Engineer: The target is a DUF6894 family protein from Bradyrhizobium: MTRYYFDLIGEVPARDFLGHECSSEMEAREHASFIAHRIGNEHPHFVKPGNQIAVREEGGDAFYQAPIALTSRSGHH

The starting antibody Fv is: VH: EVKLVESGGGLVQPGGSLSLSCAASGFTFSNFLMTWVRQPPGKALEWLALINNELMGETTEYSASVKGRFTISRDNSQSILYLQMNALRAEDSATYYCTRDDGDSFVDDYWGQGTTLTVSS VL: DIQMTQSPASLSVSVGETVTITCRATKNIKNDLAWYQQKQGRSPQLLVYAASNLADGVPSRFSGSGSGTQFSLRINSLQSEDFGNYYCQHPRHAPLTFGGGTKLEIK

Modelled complex:
């Protein structure tokens, strides 16, 4: 288990101080997408190219960015 | 102009409670992480608590010295930061500062002028 | 938790001298370090962010350096208005720990 941090970057930058324990980078990327969709659904006007969740380990550089986005609608296909 | 003004300090007996306020103006308060920092007379700065911005869910963290006794909160509609302090002790006597934290540069780029709490028996 | 050890605790120096204050972290914090100046009876003010970047309005006689676990604040050609307390801080992860401070006194 490794603790990953999920910072908001773009127009309203904010640091993640809690972090989240993940068993893999894949799990960390999935968690980043969850956060990005939660923000996009709650604050639709932040769904813009420059607004992203950046994933890092403690003391590390960001290695993945998930764009702020709306959750894909299901059942329309 | 960014402004932070603390108020609510005073004299309290040990075991007492007090609520501090920090009035913010000159910026979009809900976009910023805010903190409380204290300084006992003649001593070092001590970080106490933080509360994240609205987009980050207003999550909080506390130093071990105050966890369970102090509660940070914010009213984004009024642009006010609060610190509820319970079970006060003599060692809580200090000047209390609110700070605005910049998420890009990882700094407390604006500080209030402070409000003083004295806990005396 | 990350602890910040600051040295010296105090210095007494003359105007025009160069001083160096150091800060050590118990873990690698890359360049995530801030320096603050607090003049007597005043609130702290930001001097340096990200170890080496001067905040707006800070005189060029101030410079920050270091990375990893060891950091320095240097003041060249000390002025009378530079006397006061200096604090380092690890501002990126809770706890947002400050160093113990350095009191700079002008002779």
């Amino acid at each position: 288990m490794t603790r990953y941090y999920f910072d908001l970057i773009g127009e309203v930058p904010a640091r993640d101080f809690l972090g989240h324990e993940c068993s893999s980078e894949m799990e960390a990327r999935e968690h980043a997408s969850f956060i990005a969709h939660r923000i996009g659904n709650e604050h639709p006007h932040f769904v813009k190219p420059g607004n992203q969740i950046a994933v890092r380990e403690e003391g590390g550089d960001a290695f993945y960015q998930a764009p702020i986005a709306l959750t894909s609608r299901s059942g329309h296909h | 102009e960014v402004k932070l003004v603390e108020s609510g300090g005073g004299l309290v007996q040990p075991g007492g409670s007090l609520s501090l306020s920090c009035a913010a103006s000159g910026f979009t308060f809900s976009n910023f992480l805010m903190t409380w920092v204290r300084q006992p007379p003649g001593k070092a700065l001590e970080w106490l608590a933080l509360i994240n911005n609205e987009l980050m869910g207003e999550t909080t963290e506390y130093s071990a010295s105050v966890k369970g006794r102090f509660t940070i909160s914010r009213d984004n509609s009024q642009s006010i930061l609060y610190l509820q302090m319970n079970a006060l002790r003599a060692e809580d006597s200090a000047t209390y500062y609110c700070t605005r934290d910049d998420g890009d540069s990882f700094v407390d780029d604006y500080w209030g002028q402070g409000t003083t709490l004295t806990v005396s028996s | 938790d990350i602890q910040m050890t600051q040295s010296p605790a105090s210095l007494s120096v003359s105007v025009g001298e160069t001083v160096t204050i150091t800060c050590r972290a118990t873990k690698n914090i890359k360049n995530d370090l801030a320096w603050y100046q607090q003049k007597q009876g005043r609130s702290p003010q930001l001097l340096v962010y990200a170890a080496s970047n001067l905040a707006d309005g800070v005189p060029s006689r101030f410079s920050g350096s270091g990375s990893g676990t060891q950091f320095s604040l240097r003041i060249n050609s000390l002025q009378s208005e530079d006397f006061g307390n200096y604090y380092c801080q690890h501002p990126r992860h809770a706890p947002l720990t400050f160093g113990g401070g350095t009191k700079l006194e002008i002779k």

Analyst: Every structure and every shift in binding here is a computed prediction, unconfirmed by measurement.

Engineer: I'll number each chain sequentially, marking the binder's heavy and light chains H: and L: and leaving target residues unprefixed. What does the first trial, H:Met56Phe in CDR-H2, do?

Analyst: It is predicted to destabilize the complex greatly. The methionine lies against Leu8, Ala14 and Asp16, whereas the mutant cannot be placed reliably. A rigid ring may not fit where a flexible chain does.

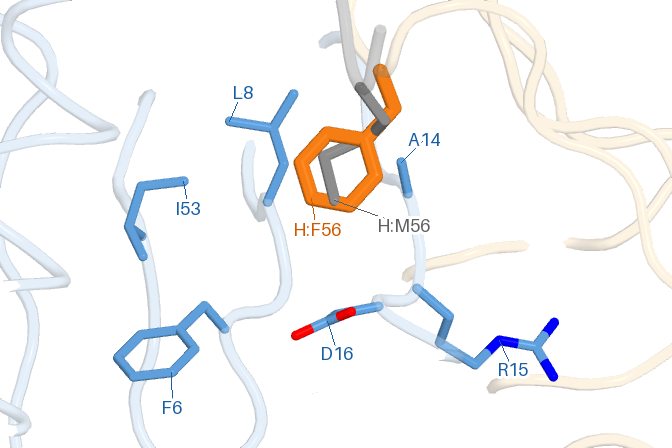
H:Met56Phe near Leu8, Ala14 and Asp16, with the old side chain gray, the new one orange and target residues blue. The close-ups each come from a single predicted structure, whose polar contacts are dashed; the description keeps to bonds found in a majority of the models.

Engineer: What about H:Leu55Glu in CDR-H2 with H:Asp102Ile in CDR-H3?

Analyst: The modelled interaction gets much weaker, with no dependable structure. H:Leu55 nestles among Leu8, Val12, His43 and Phe46, while H:Asp102 only grazes Arg15. Burying a charge in that largely hydrophobic patch is a likely cost, though neither mutation is isolated.

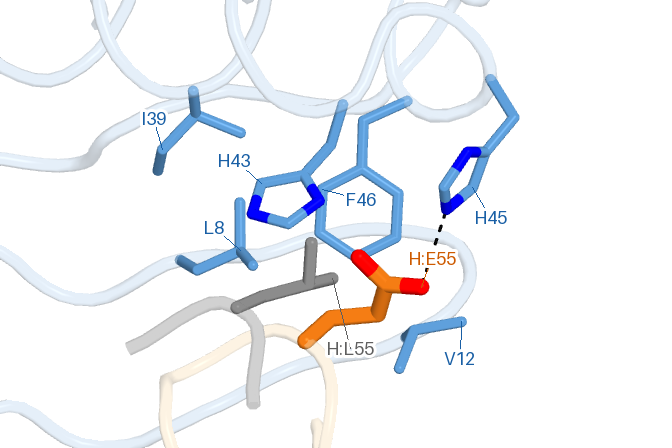
H:Leu55Glu among Leu8, Val12, His43 and Phe46.

Engineer: And H:Thr59Met in CDR-H2?

Analyst: Predicted binding is essentially unchanged. Either side chain rests on Leu18, so the extra length seems to add nothing. The starting design remains the incumbent, our best so far.

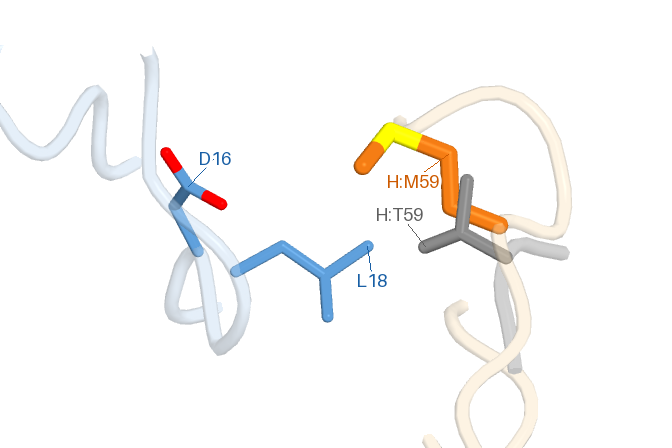
H:Thr59Met beside Asp16 and Leu18.

Engineer: How do H:Asn52Gln and H:Glu54Lys fare together in that loop?

Analyst: They are predicted to diminish binding. Glutamine keeps asparagine's hydrogen bond to the Arg15 backbone and reaches Phe17, but lysine gives up glutamate's contact with His43, and H:Met56 leaves Asp16. Either mutation could be responsible.

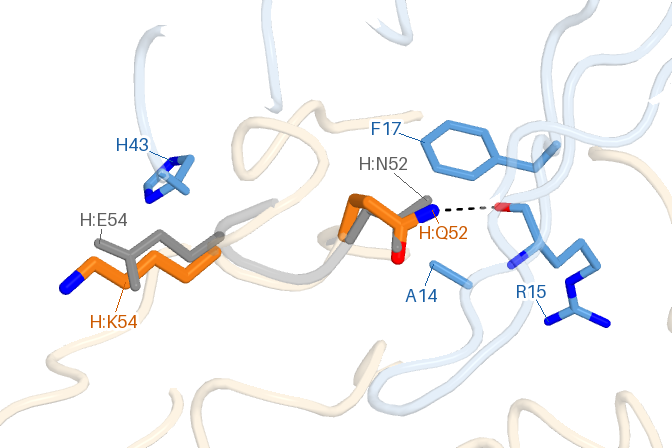
H:Asn52Gln and H:Glu54Lys with Arg15, Phe17 and His43.

Engineer: What happens with L:Lys30His in CDR-L1 plus L:Leu96Tyr in CDR-L3?

Analyst: The pair is predicted to destabilize the complex severely, leaving its arrangement uncertain. In the incumbent, L:Lys30 touches Gly59 and forms a salt bridge with Asp61, and L:Leu96 meets Phe17. A mostly neutral histidine could forfeit the bridge, and tyrosine could crowd Phe17.

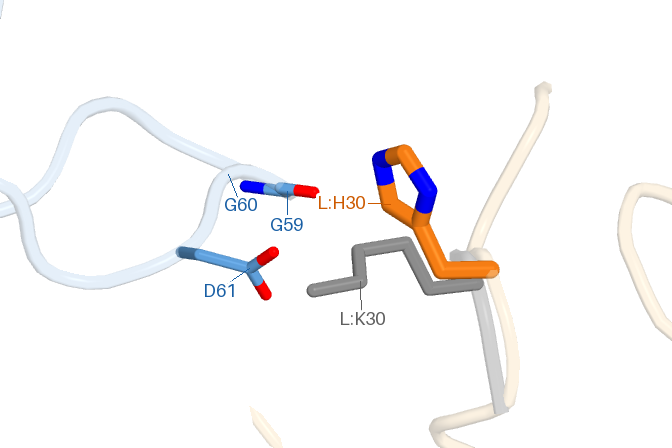
L:Lys30His, overlaid on the incumbent's pose, near Gly59, Gly60 and Asp61.

Engineer: And H:Asn52Asp alone?

Analyst: The modelled interaction gets weaker. Aspartate contacts Phe17 instead of bonding to the Arg15 backbone, while H:Met56 loses Asp16 and L:His93 loses Glu58. Since the size hardly changes, I infer that negative charge is unwelcome here.

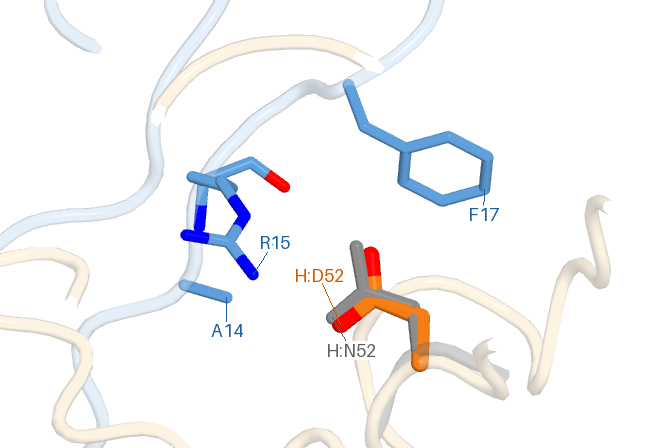
H:Asn52Asp beside Ala14, Arg15 and Phe17.

Engineer: What does H:Asp104Asn in CDR-H3 do?

Analyst: It is predicted to boost binding, and this design becomes the incumbent. Aspartate sits against Pro13, asparagine only brushes it, and H:Asp101 loses its salt bridge to Arg15, so the contacts don't explain the gain. Shedding negative charge may help against a target that is acidic overall.

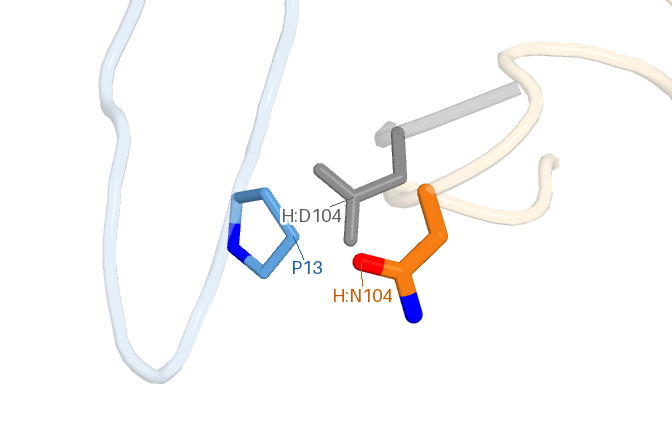
H:Asp104Asn next to Pro13.

Engineer: How about H:Asn52Glu with H:Phe106Asp in CDR-H3?

Analyst: That trial is predicted to diminish binding sharply. H:Phe106 contacts Ala14 and Arg15, and its replacement forms a salt bridge with Arg15. But H:Glu52 loses the backbone hydrogen bond and merely skims Ala14 through Phe17, while H:Thr59 leaves Leu18. Two added acids may cost more than new salt bridges repay.

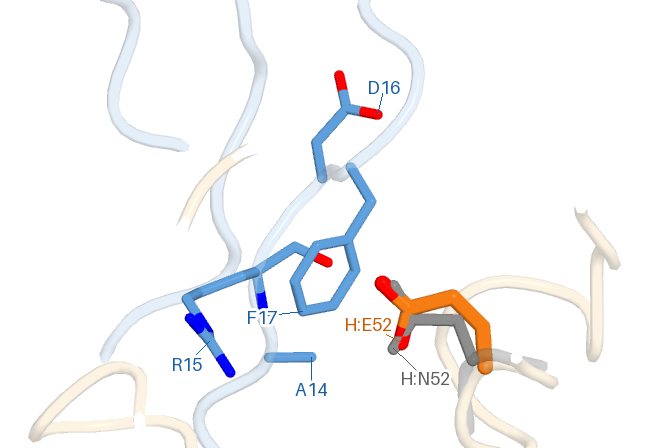
H:Asn52Glu alongside Ala14, Arg15, Asp16 and Phe17.

Engineer: And H:Asn52Gln by itself?

Analyst: It is predicted to destabilize the complex. The bond to the Arg15 backbone survives and salt bridges form elsewhere, but H:Met56 loses Ala14 and Asp16, and H:Thr59 loses Leu18. Perhaps making that bond with a longer side chain displaces CDR-H2.

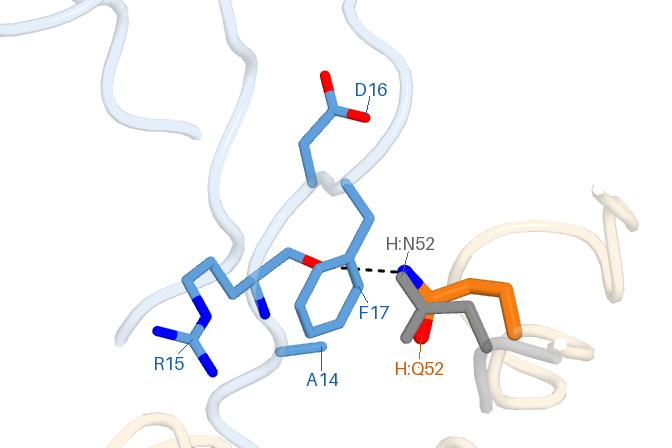
H:Asn52Gln with Ala14, Arg15, Asp16 and Phe17.

Engineer: What comes of H:Gly57Glu in CDR-H2 with H:Asp101Asn in CDR-H3?

Analyst: The modelled interaction gets stronger, and both mutations are carried forward. Glycine has no lasting contact, whereas glutamate lies against Arg38 on a target helix and forms a salt bridge with it. Position H:101 has no steady partner before or after, and H:Asn104 settles onto Pro13. The bridge is a plausible cause, but the pair shares the credit.

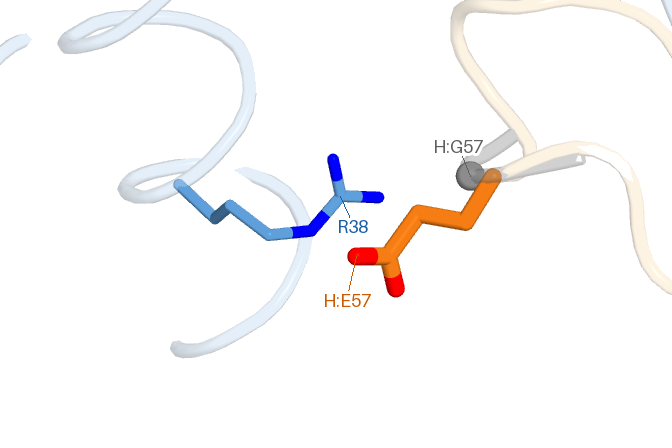
H:Gly57Glu next to Arg38.

Engineer: What about H:Leu50Tyr and H:Leu55Arg, both in CDR-H2?

Analyst: They are predicted to diminish binding greatly, and no trustworthy pose emerges. In the incumbent, H:Leu50 touches Phe17, and H:Leu55 fills its hydrophobic patch while its backbone hydrogen-bonds to Arg38. Bulkier, more polar residues probably fit poorly at one or both sites.

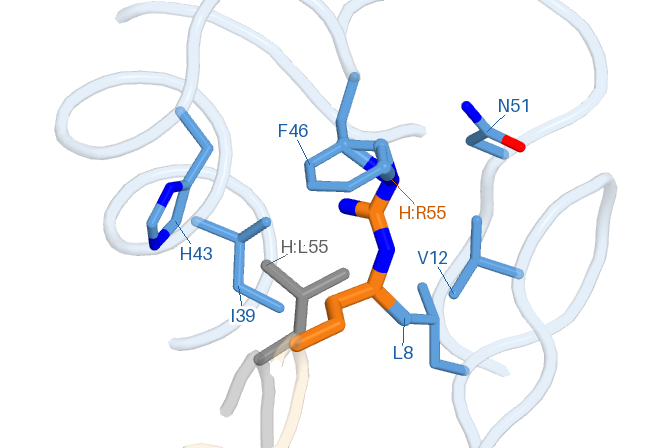
H:Leu55Arg among Leu8, Val12, His43 and Phe46.

Engineer: And H:Leu50Arg with H:Leu55Ser?

Analyst: The modelled interaction again gets far weaker, with no reliable placement. Serine may leave the patch around Leu8 and Phe46 unfilled, and arginine would bring charge to Phe17, though their effects can't be separated.

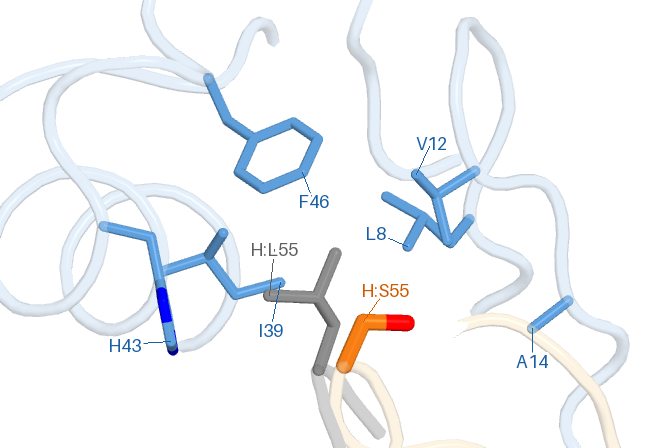
H:Leu55Ser, overlaid on the incumbent's pose, among Leu8, Val12, His43 and Phe46.

Engineer: How does H:Phe106Tyr fare with L:Arg92Lys in CDR-L3?

Analyst: Predicted binding holds about level, so the incumbent stays. Either ring leans on Arg15. Lysine keeps arginine's backbone hydrogen bond to Arg15 and stays near its like charge, trading contacts with Gly59 and Gly60 for packing against Arg15. Both swaps conserve the chemistry, which may be why little changes.

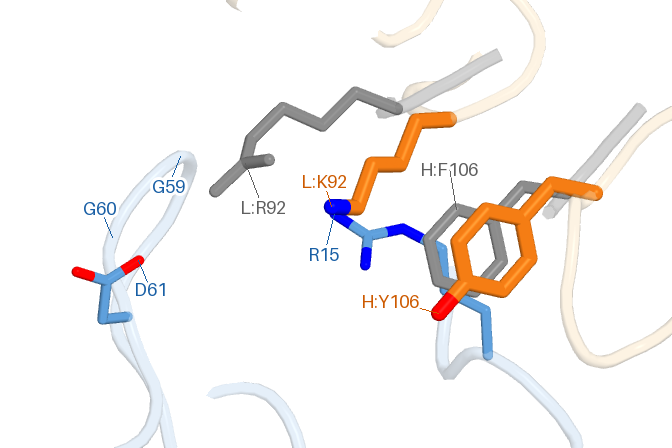
H:Phe106Tyr and L:Arg92Lys with Arg15, Gly59 and Gly60.

Engineer: And H:Phe106Gly with that same L:Arg92Lys?

Analyst: This pair is predicted to stabilize the complex, and both join the incumbent. Glycine scarcely reaches Arg15, but the H:Ser105 backbone now hydrogen-bonds to it, H:Asn101 meets Phe17, and H:Met56 shifts from Ala14 and Asp16 to Leu8. L:Lys92 touches Gly59 and makes its backbone bond to Arg56 instead, again near a like charge. Only glycine versus tyrosine separates this trial from the previous one, so removing the ring may let CDR-H3 settle around Arg15, at least with the lysine present.

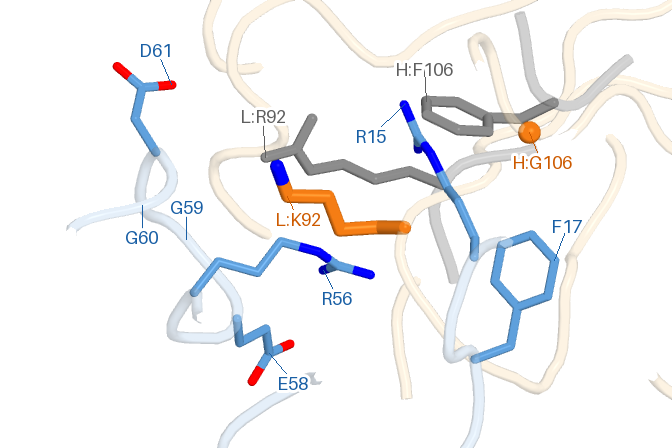
H:Phe106Gly and L:Arg92Lys with Arg15, Phe17, Arg56 and Gly59.

Engineer: What do H:Asn101Met and H:Ser105Tyr in CDR-H3 do?

Analyst: The modelled interaction stays about as strong, and neither is kept. Methionine contacts Phe17 as asparagine does, while tyrosine loses the backbone bond to Arg15. New contacts, H:Leu33 with Ala14 and H:Thr59 with Leu18, may compensate.

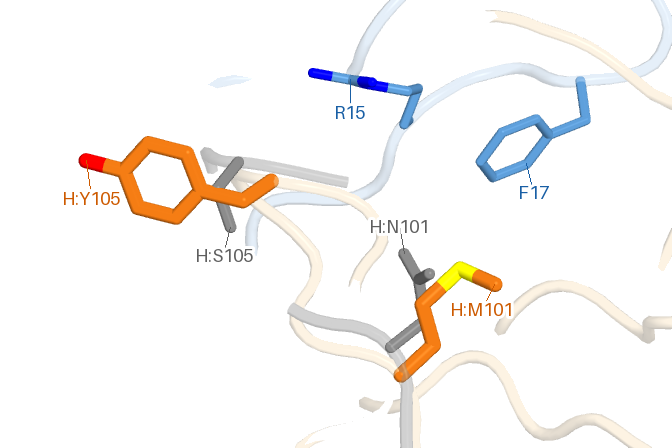
H:Asn101Met and H:Ser105Tyr near Arg15 and Phe17.

Engineer: What about H:Asn52Leu?

Analyst: It is predicted to leave binding much the same, so the incumbent stands. Leucine gives up the hydrogen bond to the Arg15 backbone and rests against Leu18, suggesting that nonpolar contact can substitute for that bond.

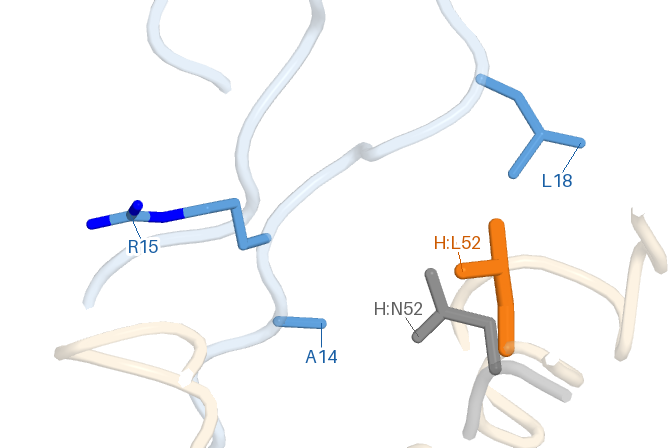
H:Asn52Leu beside Ala14, Arg15 and Leu18.

Engineer: And H:Asn52Met?

Analyst: Predicted stability hardly moves, and asparagine stays. Methionine only grazes Ala14, Arg15 and Asp16, while L:His93 gains contact with Phe17. Asparagine's hydrogen bond appears dispensable in this incumbent.

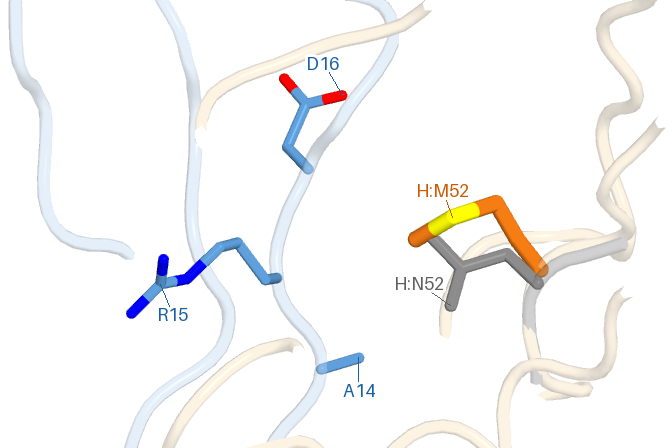
H:Asn52Met beside Ala14, Arg15 and Asp16.

Engineer: Which design is best overall?

Analyst: The one carrying H:Gly57Glu, H:Asp101Asn, H:Asp104Asn, H:Phe106Gly and L:Arg92Lys. It has a confidently modelled interface and is predicted to bind far better than the start. Its sequence is: VH: EVKLVESGGGLVQPGGSLSLSCAASGFTFSNFLMTWVRQPPGKALEWLALINNELMEETTEYSASVKGRFTISRDNSQSILYLQMNALRAEDSATYYCTRNDGNSGVDDYWGQGTTLTVSS VL: DIQMTQSPASLSVSVGETVTITCRATKNIKNDLAWYQQKQGRSPQLLVYAASNLADGVPSRFSGSGSGTQFSLRINSLQSEDFGNYYCQHPKHAPLTFGGGTKLEIK

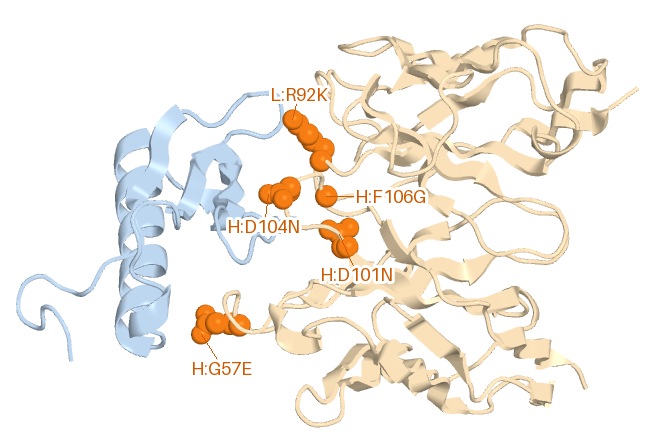
The final complex, with the target pale blue, the binder pale orange and side chains that differ from the start as orange spheres.

Engineer: So what does this target want from a binder?

Analyst: The predictions favor aliphatic side chains at two sites: H:Leu55 among Leu8, Val12, His43 and Phe46, with flexible H:Met56 beside it, and H:Leu33, H:Leu50 and L:Leu96 around Phe17. Arg15 is held by L:Asp32 and the backbones of H:Ser105 and L:Pro91. Opposite charges pair up nearby: H:Glu57 with Arg38, L:Lys27 with Glu58, and L:Lys30 with Asp61. In CDR-H3 they favor neutral residues at H:101 and H:104, and glycine at H:106 alongside L:Lys92.

They disfavor phenylalanine at H:56 and an acid or glutamine at H:52, where asparagine, leucine or methionine serves. They also argue against polar or charged replacements for H:Leu50, H:Leu55 and L:Leu96, and against losing L:Lys30, though those warnings rest on paired mutations.